Designing a nanobody against a Brevundimonas DUF6894 protein

The target was a DUF6894 domain-containing protein from Brevundimonas, possibly just one domain of it.

Target sequence: MTRFHFHAADGTPFRDRHGEELPDLDAARTVALDILTEMLPSRAVEFWDQKSFSVSVKDETGRLVAVLMTMAVVDPEPLADVPPES

Starting nanobody, numbered sequentially along the chain: QVQLVETGGGLVQAGGSLRLSCVASGGVSGIRRMGWFRQAPGKERDFVAGIVFSNNYTYYQDSVKGRFTISRDNAKNTVYLQMNSLKPEDTAVYYCKAIYRDEEYPFYREYVWGRGTLVTVSS

Folding the sequences together gives this model.
């Protein structure tokens, strides 16, 4: 039984001051995924601006247990710059 | 503004069963996870079981695995704890807890406790 803190970031940090008591790492990983899938769609503008969003999991000692990173890699030559083919 | 009400506690003989219910009201659409905790006399409040609302993933303290089952009725905003093969060591006040999203600050997570329901398991 350990308290885990779930911090999110996309250029703006969202600190989890209270944390959640969970029985093991499998539960912590499931909670981290739930947080990611809830927050990321509502941060769509910030995500495409930063092209990344993360959820960091720390235990009560401050040890980093896991990081979930979502990243976008875009084509450096957008379609608007591609000449039409005839 | 989530409120939780536990019911189903009582006195039961060892080896018996009870089902606890926790009914959520208020801003229930923001609830992300719910769980059960218990506090035996002279002890700290201990985790028992939890459920993640998005996918119904369940997780349990080792001492209750195989005996207790957490479940959810989405239509009634209710979470249950089915307790089988009860032991005197399970005697405690059982509390329901919810973790929910604040409507004004949606990235801020809040939690709330119910008032508890007493379970007494006699030998």
């Amino acid at each position: 039984m350990t308290r885990f803190h779930f911090h999110a970031a996309d250029g703006t940090p969202f600190r989890d001051r209270h944390g959640e008591e969970l029985p093991d790492l499998d539960a912590a990983r499931t909670v981290a995924l739930d947080i990611l899938t809830e927050m990321l769609p509502s941060r769509a503008v910030e995500f495409w601006d930063q092209k990344s969003f993360s959820v960091s999991v720390k235990d009560e000692t401050g040890r980093l247990v896991a990081v979930l990173m979502t990243m976008a890699v875009v084509d450096p030559e957008p379609l608007a710059d591609v000449p039409p083919e005839s | 503004q989530v409120q939780l009400v536990e019911t189903g506690g009582g006195l039961v003989q060892a080896g018996g069963s009870l089902r606890l219910s926790c009914v959520a009201s208020g801003g229930v659409s923001g609830i992300r996870r719910m769980g059960w905790f218990r506090q035996a006399p002279g002890k700290e409040r201990d985790f028992v079981a939890g459920i993640v609302f998005s996918n119904n993933y369940t997780y349990y303290q080792d001492s209750v695995k195989g005996r207790f089952t957490i479940s959810r009725d989405n239509a009634k905003n209710t979470v249950y704890l089915q307790m089988n093969s009860l032991k005197p060591e399970d005697t405690a006040v059982y509390y329901c807890k919810a973790i929910y999203r604040d409507e004004e600050y949606p990235f801020y997570r809040e939690y709330v406790w119910g008032r508890g329901t007493l379970v007494t398991v006699s030998s």

All structures and changes in binding described here were computed, not measured.

1. Taken together, Tyr57Phe, Ile99Leu and Tyr111Phe were predicted to bind less tightly than the template, the best design so far and here the starting nanobody. Tyr57 in CDR2 had rested on target Thr30, while in CDR3 Ile99 had grazed target Glu20 and Tyr111 had lain against target His18. The variant could not be placed reliably, and no single replacement could be blamed.

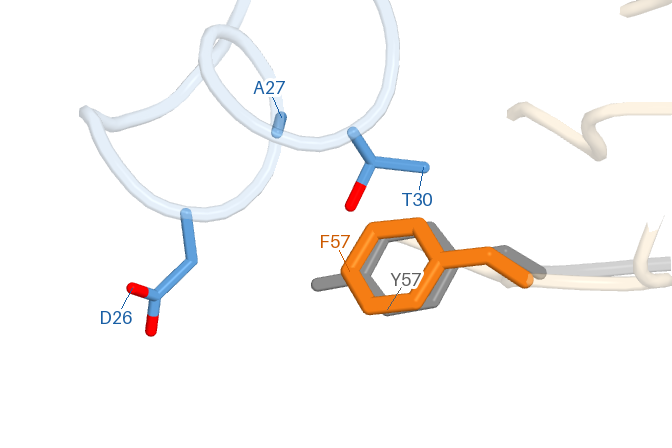
Tyr57Phe near target Asp26, Ala27 and Thr30, with the old side chain gray, the new one orange and target residues blue. These views use one predicted model apiece and draw its polar contacts as dashes; the description keeps to bonds found in a majority of the models.

2. As a variant of the template, Gly30Asn was an about equally effective binder in the prediction. Neither residue at this CDR1 position made lasting contact with the target, and the template stayed as it was.

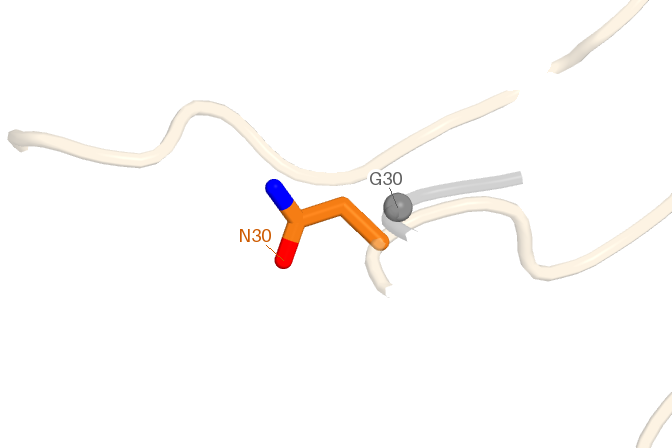
Gly30Asn, with no target residue close enough to be drawn.

3. With Arg33Trp introduced, predicted affinity fell steeply. Arg33 in CDR1 had bridged target Glu20, on a strand, and Asp34, on a helix, while leaning on target Val31. The variant had no dependable pose, but a bulky, uncharged indole presumably fitted poorly between these carboxylates.

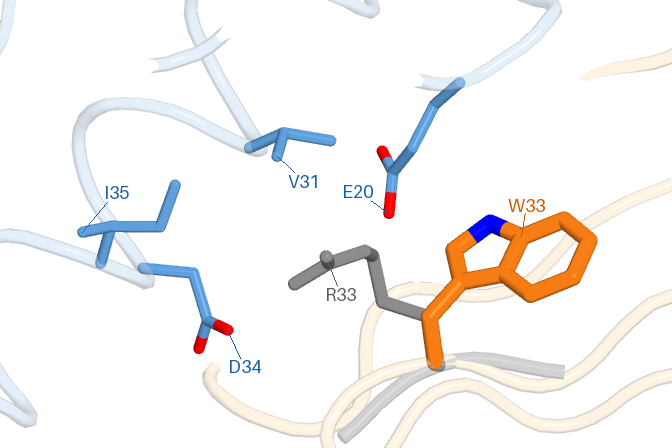
Arg33Trp beside target Glu20, Val31, Asp34 and Ile35.

4. Arg32Gly made the modelled binder less sticky toward the target. Arg32, also in CDR1, had formed salt bridges with target Asp34 and Glu38 and packed against the latter. The new pose was uncertain, but glycine probably left this acidic helix face short of a partner.

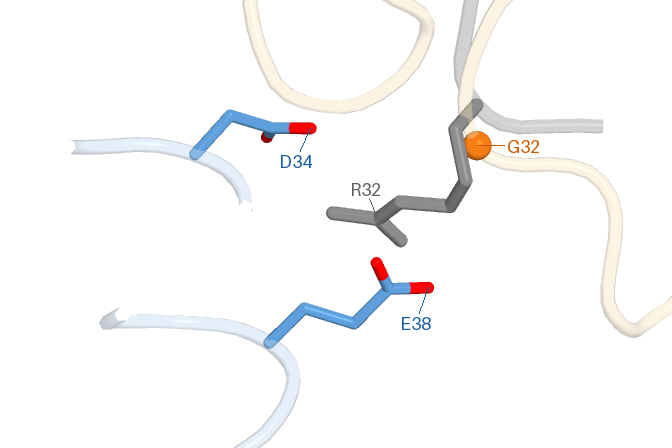
Arg32Gly opposite target Asp34 and Glu38.

5. Taken alone, the Arg33Lys variant was expected to bind far less tightly than the template. It kept the positive charge, yet no trustworthy pose emerged. I inferred that spanning target Glu20 and Asp34 took arginine's reach and broad guanidinium group, which lysine's single amine could not match.

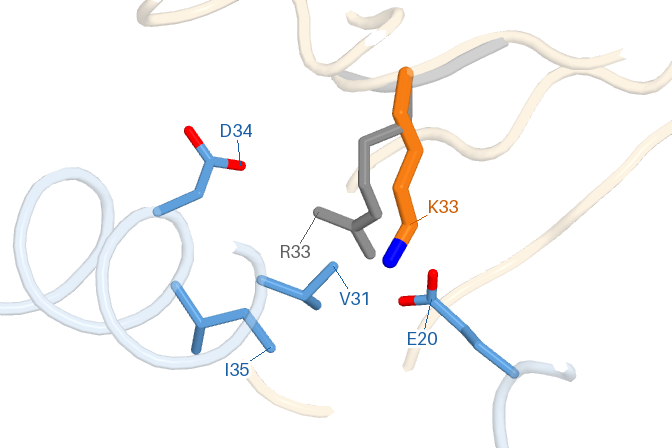
Arg33Lys, laid onto the earlier design's pose, with target Glu20, Val31, Asp34 and Ile35.

6. Tyr111Ser gave a binder predicted to be about as effective as the template. Serine gave up the packing against target His18, so the tyrosine ring had apparently contributed little on balance. The replacement was not kept.

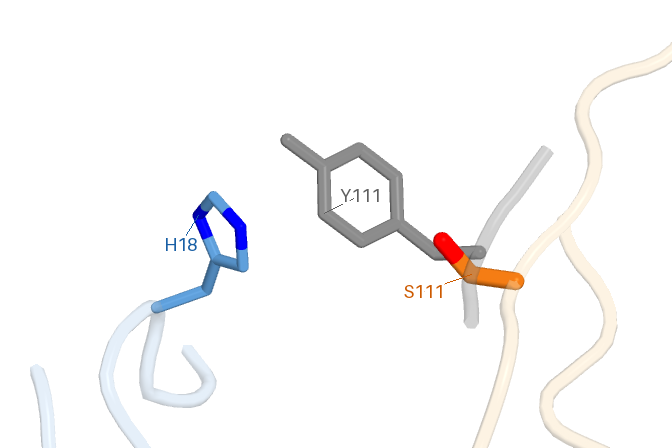
Tyr111Ser next to target His18.

7. With Tyr57Leu introduced, computed affinity held roughly steady. Leucine covered target Thr30 as tyrosine had, suggesting that nonpolar bulk was enough for this spot on the helix. The template retained tyrosine.

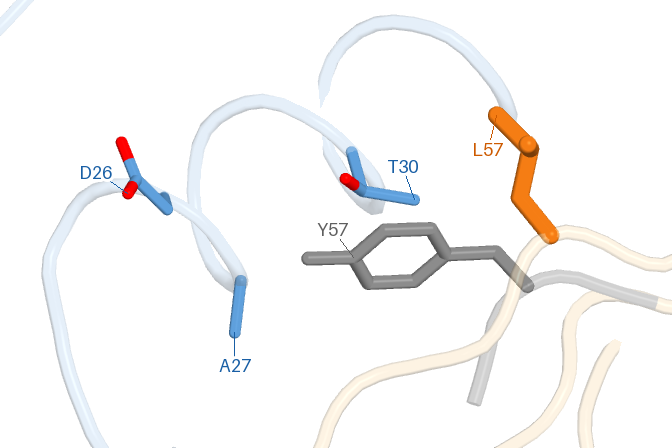
Tyr57Leu near target Asp26, Ala27 and Thr30.

8. Arg109Asp rendered the binder much less sticky in the model. Arg109 in CDR3 had hydrogen-bonded to the backbone of target Phe6 and both packed and paired with target Asp16. The variant found no convincing pose, plausibly because a short, negative side chain forfeited these contacts and was repelled by the acidic surroundings.

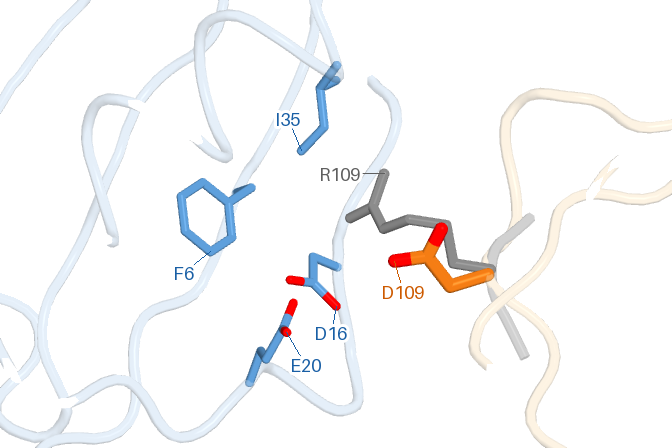
Arg109Asp among target Phe6, Asp16, Glu20 and Ile35.

9. Together, Arg33Phe, Arg101Tyr and Phe107Tyr were predicted to bind far less tightly than the template. In CDR3, Arg101 had paired with target Glu38, and Phe107 had sat against target Phe14, Met39 and Arg43. No reliable pose remained. Given rounds 3 and 5, losing Arg33 could have sufficed, so the other replacements could not be judged.

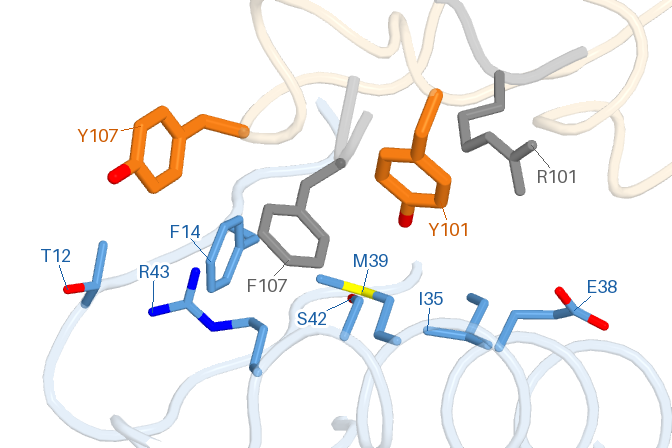
Phe107Tyr and Arg101Tyr with target Phe14, Glu38, Met39 and Arg43.

10. As a variant of the template, Ile99Leu was a weaker binder by prediction. Isoleucine had only brushed target Glu20 and the variant's pose was unresolved, so the contacts did not explain the loss. Its branching may have helped shape the base of CDR3. This replacement could also have accounted for round 1.

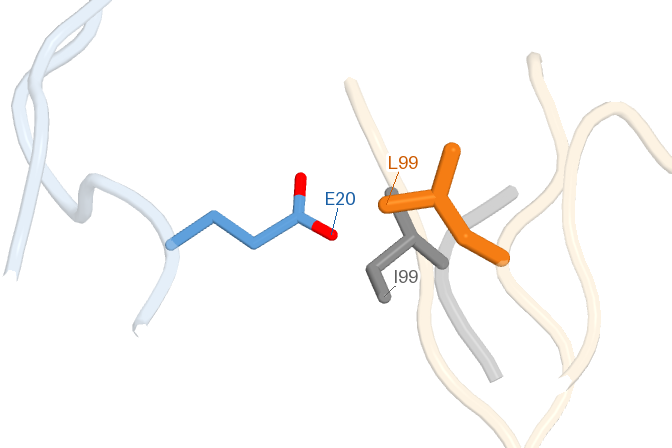
Ile99Leu beside target Glu20.

11. With Tyr108Thr introduced, expected affinity was essentially unchanged. Neither side chain engaged the target consistently in this arrangement of CDR3, and tyrosine stayed.

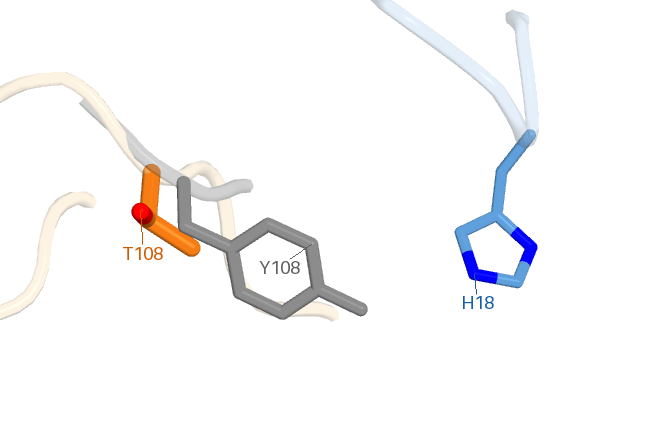
Tyr108Thr with target His18.

12. Asn55Ala left the modelled binder about as sticky as before. Both residues at this CDR2 position merely skimmed target Thr30. Binder Val52 gained packing on that threonine without evident benefit, and the replacement was not carried forward.

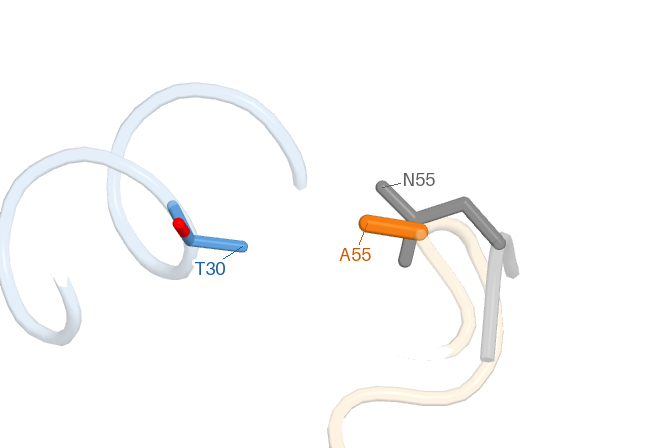
Asn55Ala near target Thr30.

13. Taken together, Tyr57Trp, Tyr59Asn and Tyr111His were expected to bind far less tightly than the template. Tyr59 in CDR2 had covered target Leu22, Pro23 and Ala27, a nonpolar patch that a small amide would probably serve poorly. The contacts of Tyr57 with target Thr30 and Tyr111 with target His18 were also at stake, and without a credible pose the effects could not be separated.

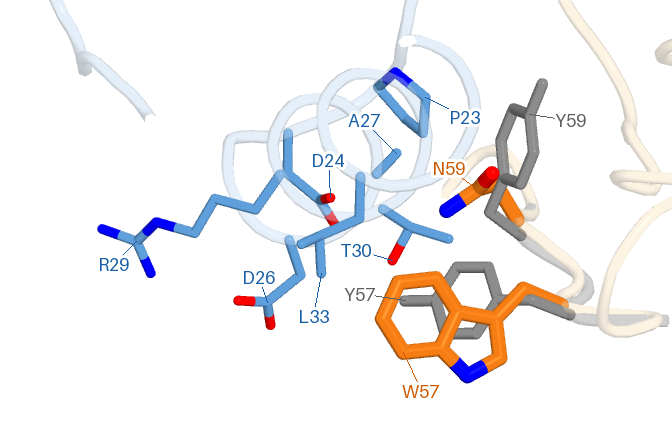
Tyr57Trp and Tyr59Asn, laid onto the earlier design's pose, with target Pro23, Asp26, Ala27 and Thr30.

14. On its own, Tyr111His was a far stronger predicted binder, and it became the template. Histidine packed against target His18 as tyrosine had, and binder Arg109 gained contact with target Ile35. These modest differences hardly explained so large a gain, though a compact polar ring may have suited the target loop better than tyrosine or serine. The result pointed to the CDR2 replacements as the trouble in round 13.

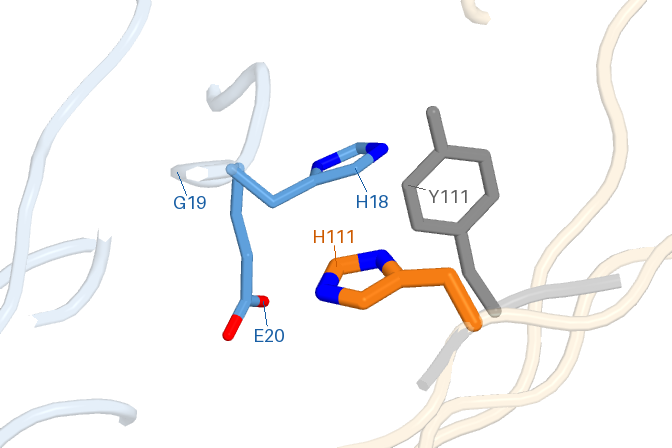
Tyr111His beside target His18, Gly19 and Glu20.

15. With Gly30Asn, Phe53Met and Arg109Tyr introduced, predicted affinity rose, and all three entered the template. Tyr109 gave up arginine's links to target Phe6 and Asp16, kept the packing on target Ile35, and added packing on Met39 and a hydrogen bond to Glu38. A ring tipped with a hydroxyl seemed well matched to this partly greasy, partly acidic helix. Asn30 now also hydrogen-bonded to target Glu38, while position 53 in CDR2 remained out of steady contact. Binder Arg33 gained packing on target Glu20, but Arg32 lost its salt bridge to target Glu38 and framework Phe47 left target Pro23. No one replacement could take the credit.

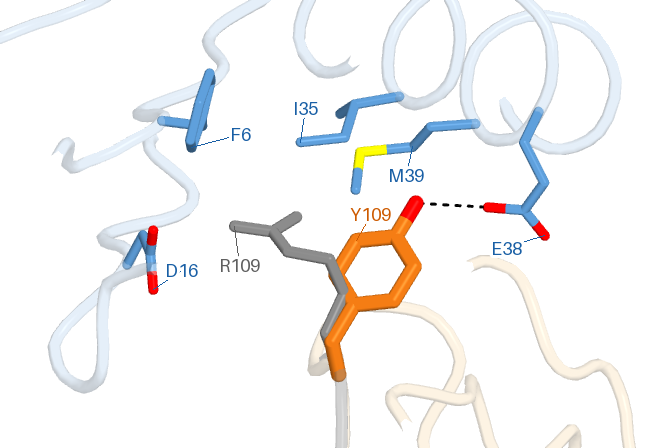
Arg109Tyr among target Phe6, Asp16, Ile35, Glu38 and Met39.

16. Pro106Gly made the binder stickier in the model and was carried forward. Proline had made no stable contact and glycine only grazed target Phe14, so the benefit probably came from letting CDR3 settle differently. Binder Tyr108 now hydrogen-bonded to the backbone of target Phe6, Arg101 shifted its packing from target Glu38 to Met39, and Phe47 reached target Glu21. Binder Phe107 lost contact with target Arg43.

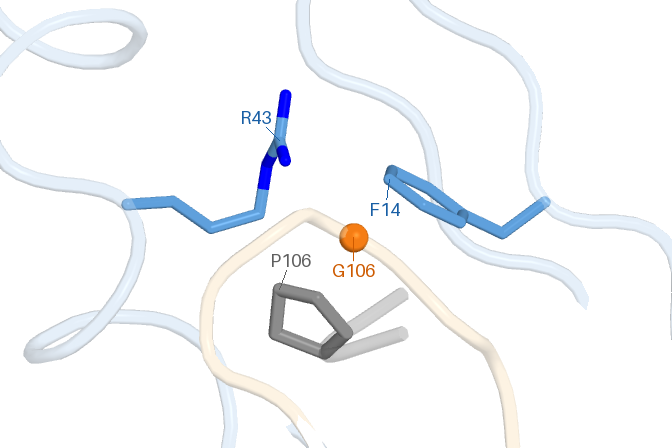
Pro106Gly, with the old binder laid onto the new pose, near target Phe14 and Arg43.

17. Together, Tyr57Asn, Tyr59Met and Tyr109Arg were predicted to bind far less tightly than the template. Asn57 scarcely reached target Thr30, where tyrosine had covered both Ala27 and Thr30, and Met59 moved onto those residues from target Leu22 and Pro23. Arg109 paired with target Glu38 but lacked tyrosine's packing on Ile35 and Met39. The pose shifted, and binder Ser54 lost its hydrogen bond to target Asp34. Although binder Arg32 regained its salt bridge to target Glu38, the added charge pairs apparently could not offset the lost packing. All three tyrosines stayed.

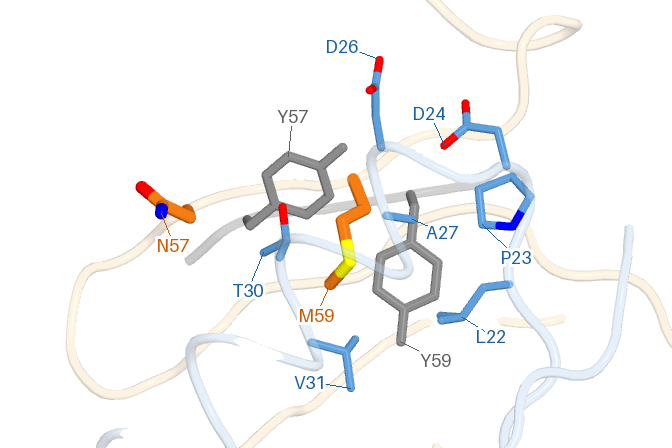
Tyr59Met and Tyr57Asn with target Leu22, Pro23, Ala27 and Thr30.

18. As a variant of the template, Arg33Ser was a weaker binder by prediction and was set aside. Serine lost the salt bridges to target Glu20 and Asp34 and the packing on Val31, keeping only a glancing contact with Glu20. Binder Arg32 gave up its packing on target Glu38 to pair with Glu20 and lie against Asp34 and Ile35. That partial rescue may explain why the loss was milder than with tryptophan or lysine, although the template also differed.

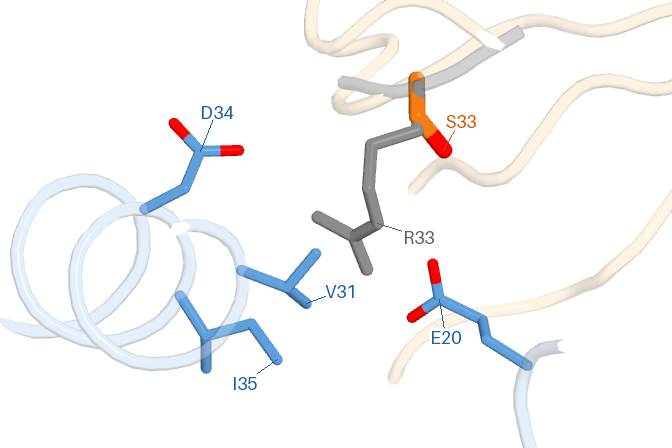
Arg33Ser beside target Glu20, Val31, Asp34 and Ile35.

The best design overall came from round 16 and carried Gly30Asn, Phe53Met, Pro106Gly, Arg109Tyr and Tyr111His. It was predicted to bind far better than the starting nanobody, with a confidently modelled interface.

Final sequence: QVQLVETGGGLVQAGGSLRLSCVASGGVSNIRRMGWFRQAPGKERDFVAGIVMSNNYTYYQDSVKGRFTISRDNAKNTVYLQMNSLKPEDTAVYYCKAIYRDEEYGFYYEHVWGRGTLVTVSS

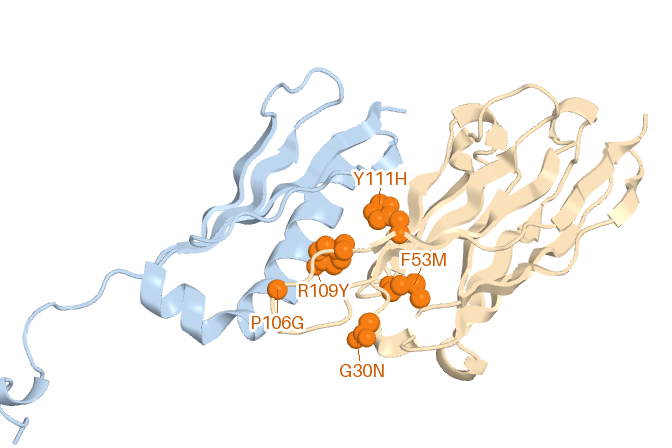
The whole final complex, with the target pale blue, the binder pale orange and side chains that differ from the start as orange spheres.

Above all, the predictions favored arginines facing the target's acidic residues. Binder Arg33 spanned target Glu20 and Asp34, and nothing tried in its place matched it. Arg32 also paired with target Asp34, alongside a hydrogen bond from Ser54, while Arg101 engaged target Glu38, Met39 and Ser42.

Around these charges, the models favored nonpolar cover. Binder Tyr59 lay on target Leu22 and Pro23, Tyr57 on Ala27 and Thr30, and Tyr109 on Ile35 and Met39 with a hydrogen bond to Glu38. Leucine also served at position 57 in the starting design. Within CDR3, the preferences were isoleucine at 99, histidine at 111 against target His18, and glycine at 106. With that glycine in place, the once dispensable Tyr108 bonded to the backbone of target Phe6 and packed on Ala8, Phe14, Arg15, Asp16 and Met39.

The predictions argued against removing either CDR1 arginine, even for lysine at 33, against an acid at 109, and against leucine at 99. Asparagine at 57 or 59 also looked unfavorable, though it was tested only alongside other replacements.